Q: The target is a UbiC transcription regulator-associated domain-containing protein from Sphingomonas.

Target sequence: MYALYFRDLSSRESVTIHKSERLAMDELAARVRLGWLDTLGPRSLDPDVMISRYFETEPAYYSIVKISIRKRNQDI

Starting minibinder: SRARRARVRRRVRQRIRRRLRELSSGDLEVVLEEQRFSPPLLAEDEEELARELERMADRVLAVVLQFAASGDYDPSAVVRARVD

Predicted structure:
């Protein structure tokens, strides 16, 4: 399970849950495209370049965390 | 400075792991396996960086525990935590 933490250029935060890192990265790219500002310059068609440019700008921040949830003594 | 950044990243990961364990309770355990940060994300002030990452861990854990409590995961669902 992957959690995407995302903070946009207006300091708004969100957390989304994804089955894979790829899906988390897809959501990240979608959020960056949605919130793209002209002051960042032309938006690259390469998602990696686009994401890198966006997060050079404060207060934008993201983290993708791979986590597991388990129950103690779930099935003894 | 590369060594310093690596050392800070390790300390930060350990703090996040500890925070997730503190917020885990009862029969649930949340385990941090991997973490990826946006570049350039590390503030030179380690304390400020630690506060930002603990806040992030709190938001992440709240959402994760909500999913665990519901008993149903919707992988297409988007869940947002508000700041304040």
């Amino acid at each position: 399970m992957y959690a995407l933490y995302f903070r946009d250029l207006s300091s708004r935060e969100s957390v989304t849950i994804h089955k894979s890192e790829r899906l988390a990265m897809d959501e990240l790219a979608a959020r960056v495209r949605l919130g793209w500002l002209d002051t960042l310059g032309p938006r690259s068609l390469d998602p990696d370049v686009m994401i890198s440019r966006y997060f050079e700008t404060e207060p934008a921040y993201y983290s993708i965390v791979k986590i597991s949830i388990r129950k103690r003594n779930q099935d003894i | 400075s590369r060594a310093r950044r690596a050392r800070v990243r390790r300390r930060v990961r350990q703090r996040i792991r500890r925070r997730l364990r503190e917020l885990s309770s009862g029969d649930l355990e949340v385990v941090l396996e991997e973490q990826r940060f946006s570049p350039p994300l590390l503030a030179e002030d380690e304390e400020e960086l630690a506060r930002e990452l603990e806040r992030m861990a709190d938001r992440v854990l709240a959402v994760v525990l909500q999913f665990a409590a519901s008993g149903d995961y919707d992988p297409s669902a988007v869940v947002r935590a508000r700041v304040d």

A: All structures and binding effects here are model predictions, with nothing measured.

Q: What is expected of Gln35Met/Ser38Gly/Glu44Leu/Arg80Val? Binder strand residue Gln35 touches target Ser63 and Val65. In the binder's loops, Ser38 meets target Phe55 and Tyr62, Arg80 lies near target Arg31, and Glu44 has no steady partner.

A: Binding is likely much improved, making this the working design. Met35 keeps target Val65, Gly38 hydrogen-bonds to target Tyr61 and Tyr62, and binder Pro39 takes over the packing against Phe55 and Tyr62. Val80 meets target Thr16. Relieved charge repulsion may help, though no replacement is isolated.

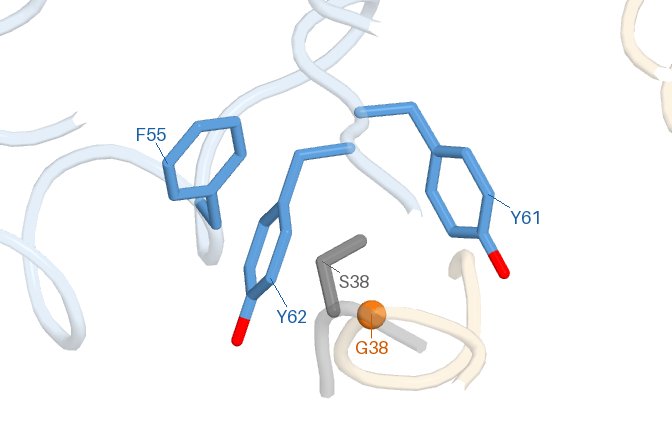
Ser38Gly beside target Phe55, Tyr61 and Tyr62, with the old side chain gray, the new orange and the target blue. The close-ups each come from a single predicted structure, whose polar contacts are dashed; some don't hold up in repeat predictions, and the text doesn't count them.

Q: Does Leu28Asp/Val78Glu make it stick better? Binder strand residue Leu28 grazes target Ile69 through Arg72; loop residue Val78 has no regular contact.

A: No, predicted binding is worse. Asp28 meets target Ile69 and forms a salt bridge with Lys71, while Glu78 reaches target Leu23. Placing charges against hydrophobic side chains may cost more than the bridge returns.

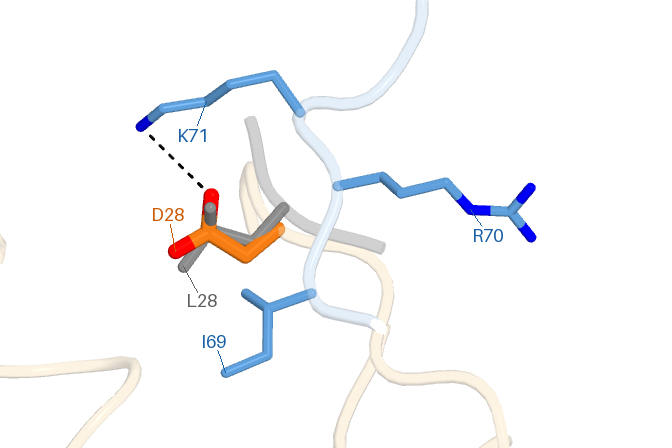
Leu28Asp with target Ile69, Arg70 and Lys71.

Q: Is binding diminished by Glu34Phe/Glu52Phe? Binder strand residue Glu34 pairs with target Lys66, and helical Glu52 forms a salt bridge with target Arg7.

A: Yes, greatly, in the prediction, and no reliable bound arrangement emerges. Losing two acids beside positive target residues is a plausible cause.

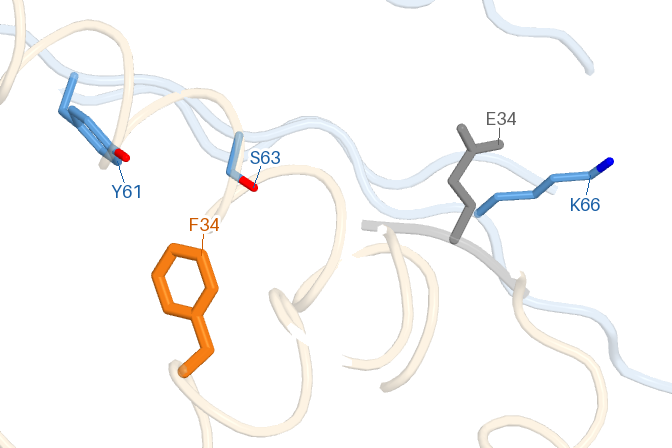
Glu34Phe laid onto the earlier pose, with target Tyr61, Ser63 and Lys66.

Q: Tell me if Glu33Tyr/Met35Pro/Arg59Trp compromises binding. On the binder's strand, Glu33 touches target Lys66 through Ser68 and Met35 touches Val65; helical Arg59 pairs with target Glu13.

A: Predicted binding is severely compromised, leaving the binder's placement uncertain. Proline lacks a backbone amide hydrogen and may disrupt the strand, while tryptophan cannot keep the salt bridge.

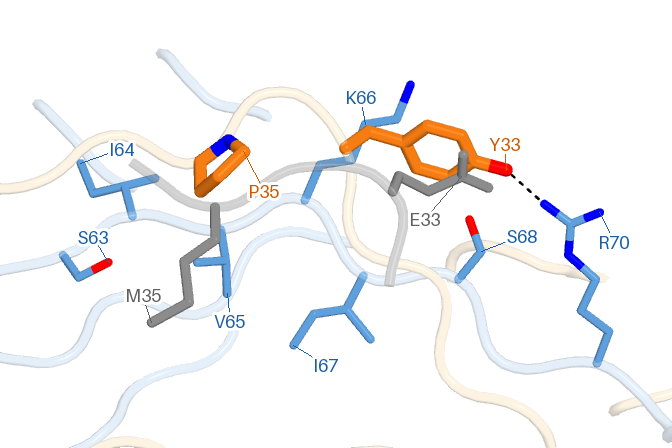
Glu33Tyr/Met35Pro along target Ser63 through Ser68, and Arg70.

Q: Is Leu28Phe/Leu65Ala less sticky? Binder Leu28 only skims the end of the target's strand, and helical Leu65 has no steady target contact.

A: No, it is predicted to be stickier and becomes the working design. Phe28 rests on target Ile69 and hydrogen-bonds through the backbone to Arg72, as does binder Ser25. The larger ring may fill this spot better, though Ala65 could contribute indirectly.

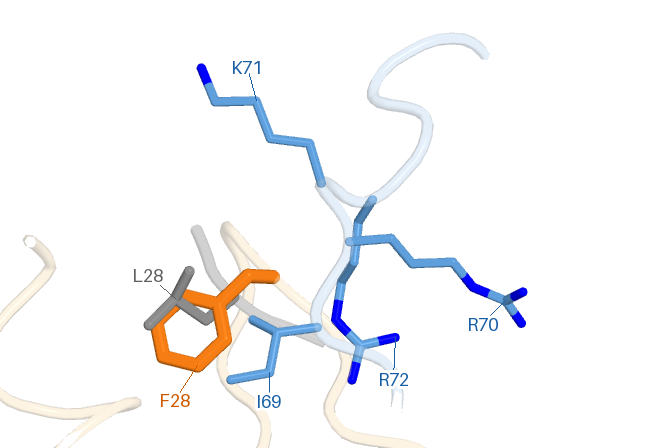
Leu28Phe with target Ile69, Arg70, Lys71 and Arg72.

Q: What is expected of Asp27Glu/Leu53Met/Val83Ile? Binder loop residue Asp27 pairs with target Arg72, helical Leu53 touches target Tyr61, and strand residue Val83 touches target Glu13.

A: Binding is likely impaired. Glu27 keeps its backbone bond, but Met53 and Ile83 only brush their partners, and binder Gly38 loses its bond to target Tyr61. Even conservative replacements seem able to loosen the fit.

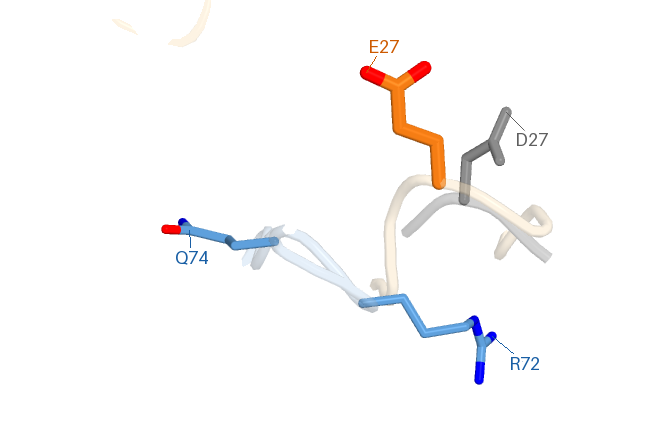
Asp27Glu with target Arg72 and Gln74.

Q: Does Leu32Glu/Glu34Thr/Ala43Glu/Leu53Met improve binding? Binder strand residue Leu32 grazes target Val65 through Ile67, and Glu34 pairs with Lys66. In the binder's helices, Ala43 skims target Glu58 and Leu53 touches Tyr61.

A: No, modelled binding is far worse. The binder shifts: Glu32 now pairs with target Lys66 and Thr34 with Ile64. Met53 keeps target Tyr61, and Glu43 has no partner. The strand appears to slip by two residues, perhaps because the acid has moved.

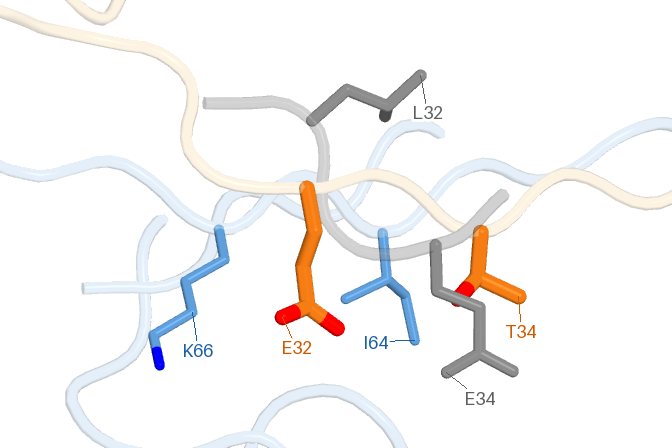
Glu34Thr/Leu32Glu with target Ile64 and Lys66, the old binder laid onto the new pose.

Q: Is binding diminished by Ser24Glu/Glu29Leu/Ala81Pro? Binder loop residue Ser24 grazes target Arg72. On the binder's strands, Glu29 pairs with target Arg70 and Ala81 skims target Glu13 through Val15.

A: Yes, a large drop is predicted. Leu29 keeps its backbone bond and touches target Arg72, while Glu24 and Pro81 make only glancing contact. Contacts with target Ile67 and Tyr61 are lost elsewhere. Proline may distort the second strand, and removing an acid near arginines could hurt.

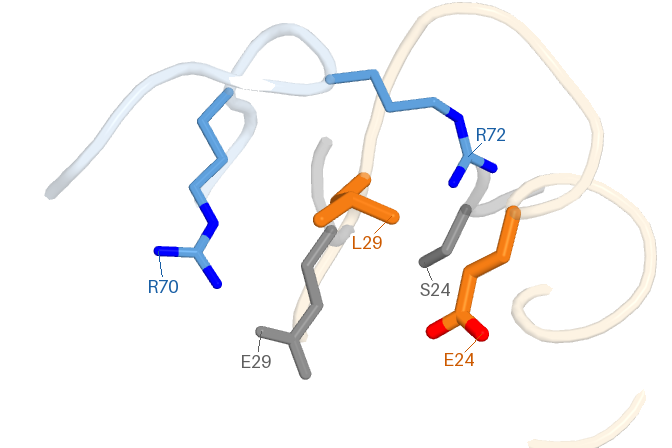
Glu29Leu/Ser24Glu with target Arg70 and Arg72.

Q: Tell me if restoring three starting residues, Met35Gln/Gly38Ser/Ala65Leu, compromises binding. Binder Met35 touches target Val65, Gly38 bonds to target Tyr61 and Tyr62, and Ala65 has no target partner.

A: Yes, heavily, by the prediction. Gln35 regains its hydrogen bond to target Ser63, and Ser38 its contacts with Phe55 and Tyr62, so added polar bonds are no guarantee. At least one of Met35, Gly38 and Ala65 appears important.

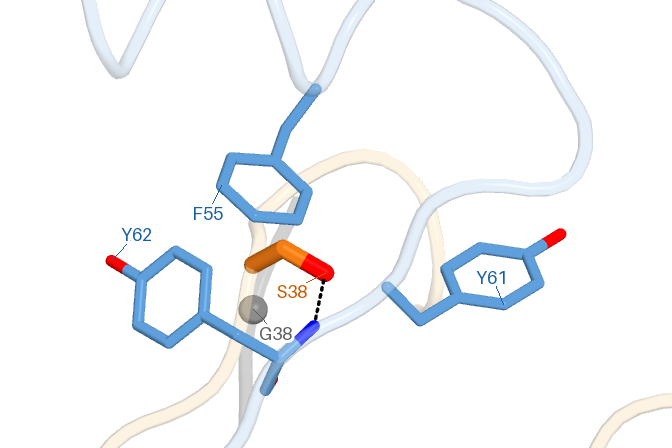
Gly38Ser with target Phe55, Tyr61 and Tyr62.

Q: Is Pro39Leu/Asp84Asn less sticky? Binder Pro39, in a short helix, rests on target Phe55 and Tyr62; terminal Asp84 makes no lasting contact.

A: Yes, it is predicted to be less sticky. Leu39 turns to target Tyr61, which loses contacts with binder Gly38 and Leu41. Giving up proline's fit against two rings may matter, though Asn84, still without a partner, also removes a charge.

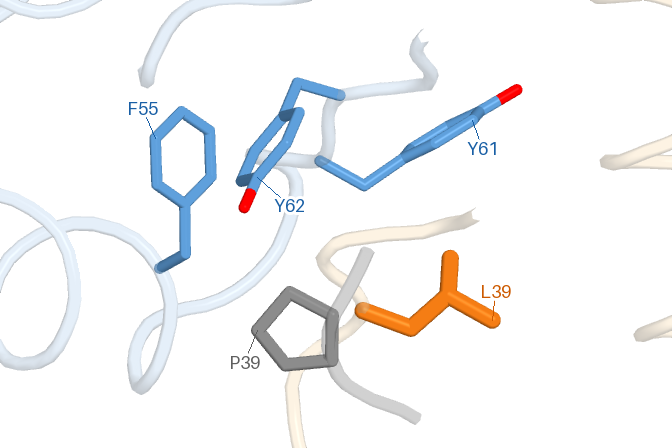
Pro39Leu with target Phe55, Tyr61 and Tyr62.

Q: What is expected of Val31Ile/Leu42Gly? Binder strand residue Val31 pairs with target Ser68; helical Leu42 has no steady partner.

A: Binding is likely comparable, so the working design stays. Ile31 keeps the backbone bond, as suits another branched, strand-favoring residue, and Gly42 adds no contact.

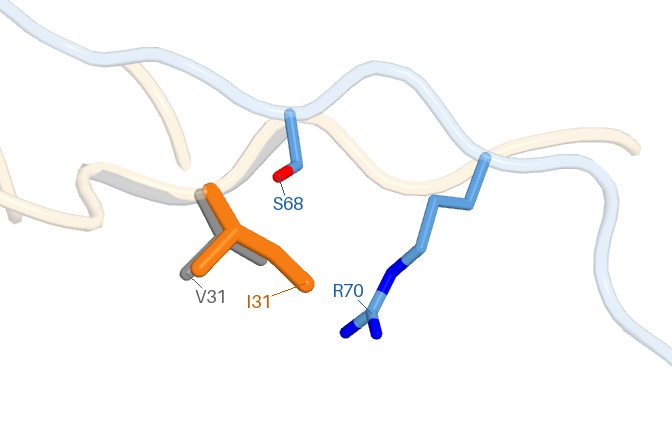
Val31Ile with target Ser68 and Arg70.

Q: Does Val30Leu/Val31Ile/Val79His stick better? Binder strand residues Val30 and Val31 meet target Ile69 and Ser68, respectively; loop residue Val79 grazes target Val15 through Ile17.

A: Yes, predicted binding improves, and this becomes the working design. Leu30 reaches target Ile67, Ile31 adds Arg70, and His79 lies against Ile17. Since Val31Ile brought no gain alongside Leu42Gly, new packing by Leu30 or His79 is the likelier cause.

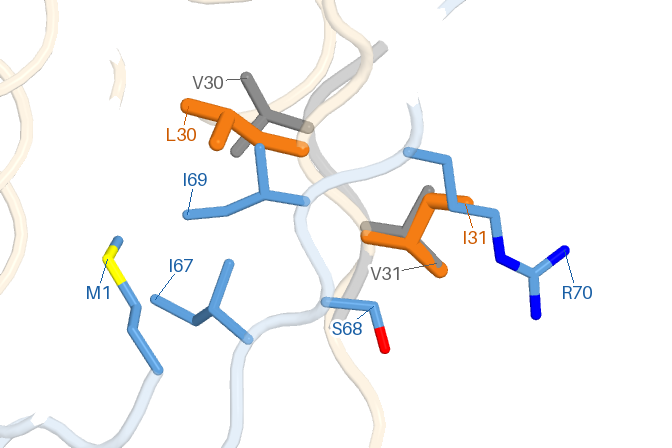
Val31Ile/Val30Leu with target Met1 and Ile67 through Arg70.

Q: Is binding diminished by Glu33Gly/Val60Ser/Arg82Phe? Binder Glu33 engages target Lys66 and Ser68, helical Val60 touches target Val15 and Val65, and strand residue Arg82 skims target Glu13.

A: Yes, sharply, in the model. Gly33 keeps only its backbone bond, and Ser60 hardly reaches the target. Phe82 gains target Glu13 and Val15, apparently too little to offset a floppier strand and lost hydrophobic packing.

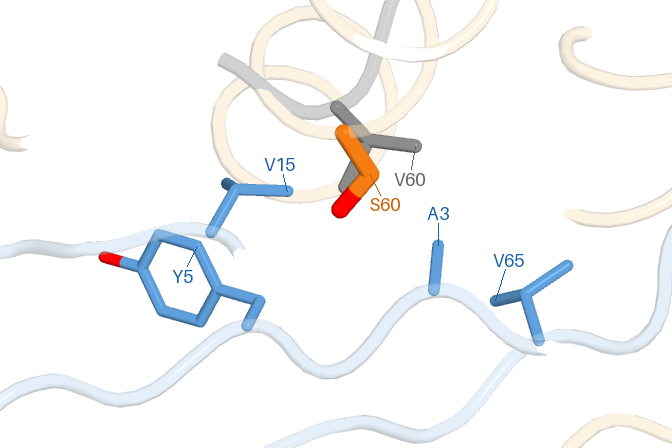
Val60Ser with target Ala3, Tyr5, Val15 and Val65.

Q: Tell me if Phe37Tyr/Pro75Lys/Val78Ile compromises binding. Binder strand residue Phe37 touches target Ser63. In the binder's loop, Pro75 meets target Met1, Lys19 and Ile69, and Val78 grazes Ile17.

A: No, predicted binding is about the same, and the working design stays. Tyr37 and Lys75 retain only light contact, while Ile78 gains target Thr16 and His18, possibly balancing the losses.

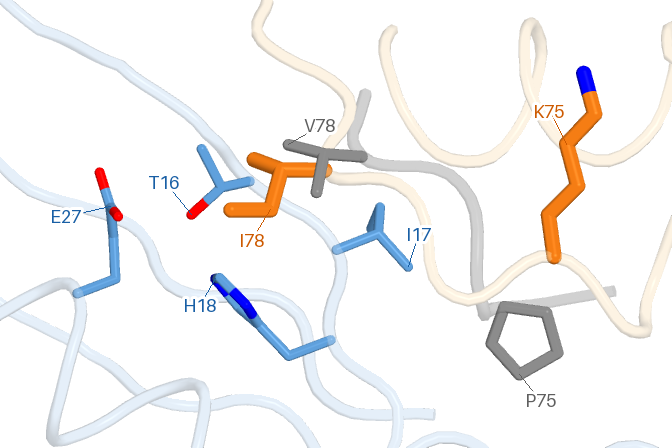
Pro75Lys/Val78Ile with target Thr16, Ile17, His18 and Glu27, the old binder laid onto the new pose.

Q: Is Pro39Leu/Leu42Gly less sticky? Neither binder residue has a steady target contact in the current working design.

A: No, it is predicted to be about equally sticky and is not kept. Leu39 meets target Tyr61 as binder Leu41 lets go. Unlike before, Pro39 has no ring contacts to lose, which may explain the tolerance.

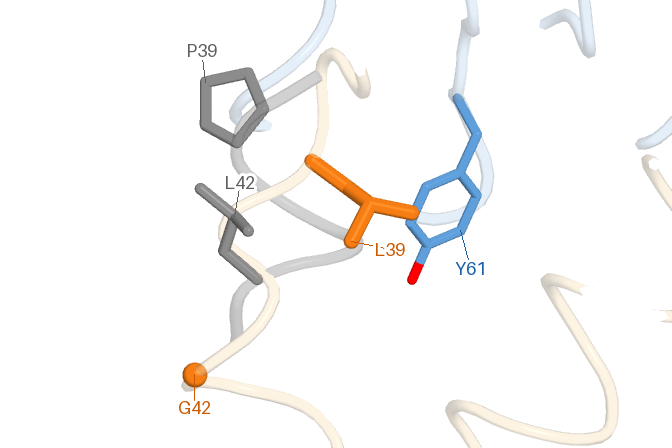
Pro39Leu/Leu42Gly with target Tyr61.

Q: What is expected of Ser25Glu/Phe28Glu/Gly38Tyr? Binder Ser25 bonds to target Arg72, Phe28 rests on target Ile69 and Lys71, and Gly38 pairs with target Tyr62.

A: Binding is likely impaired. Glu25 loses the bond, Glu28 keeps only target Ile69, and Tyr38 adds packing on target Phe55 and Tyr62. As with Asp28, an acid may be a poor neighbor for isoleucine, though the other replacements could share the blame.

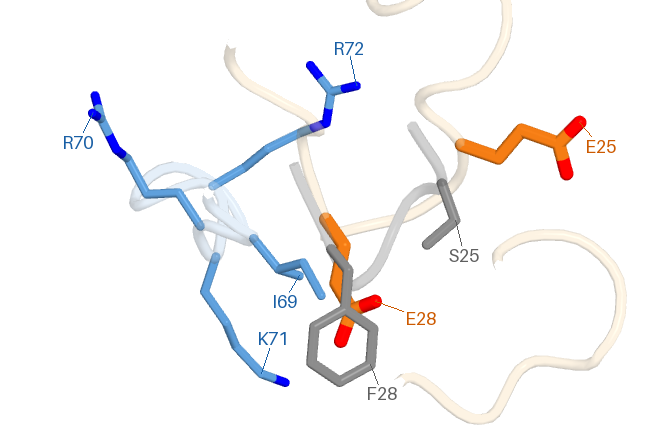
Phe28Glu/Ser25Glu with target Ile69, Arg70, Lys71 and Arg72.

Q: Which design is best overall?

A: The one carrying Leu28Phe/Val30Leu/Val31Ile/Gln35Met/Ser38Gly/Glu44Leu/Leu65Ala/Val79His/Arg80Val, predicted to bind far better than the start.

Its sequence: SRARRARVRRRVRQRIRRRLRELSSGDFELILEEMRFGPPLLALDEEELARELERMADRVLAVVAQFAASGDYDPSAVHVARVD

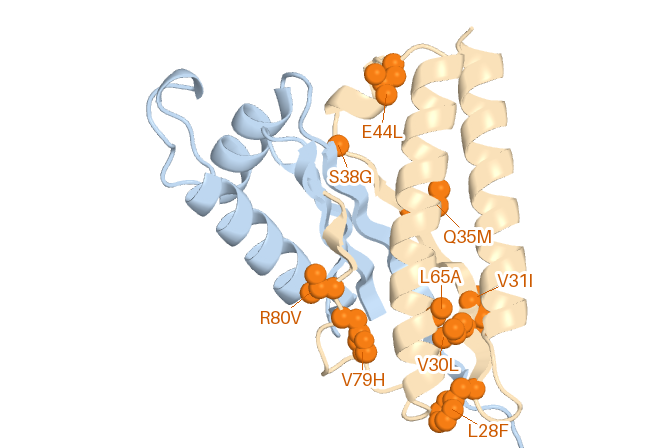
The whole final complex, target pale blue and binder pale orange, with side chains that differ from the start as orange spheres.

Q: What does this target want from a binder?

A: The predictions favor backbone pairing of binder residues 27 to 38 along target Arg72 to Tyr62, with hydrophobic Phe28, Leu30 and Met35 covering target Ile69, Ile67 and Val65, and glycine at the strand's end. Binder Val60, Val63 and Phe67 extend that nonpolar cover to target Val15 and Ile17, where His79 also sits.

They also favor complementary charges: binder Glu33 and Glu34 beside target Lys66, binder Arg36 with target Glu21, binder Glu52 with target Arg7, and binder Arg59 with target Glu13.

Because replacements came in groups, the cautions are inferences: avoid acids at binder position 28, proline within the strands, a small polar residue at 60, and aromatics in place of salt-bridging residues.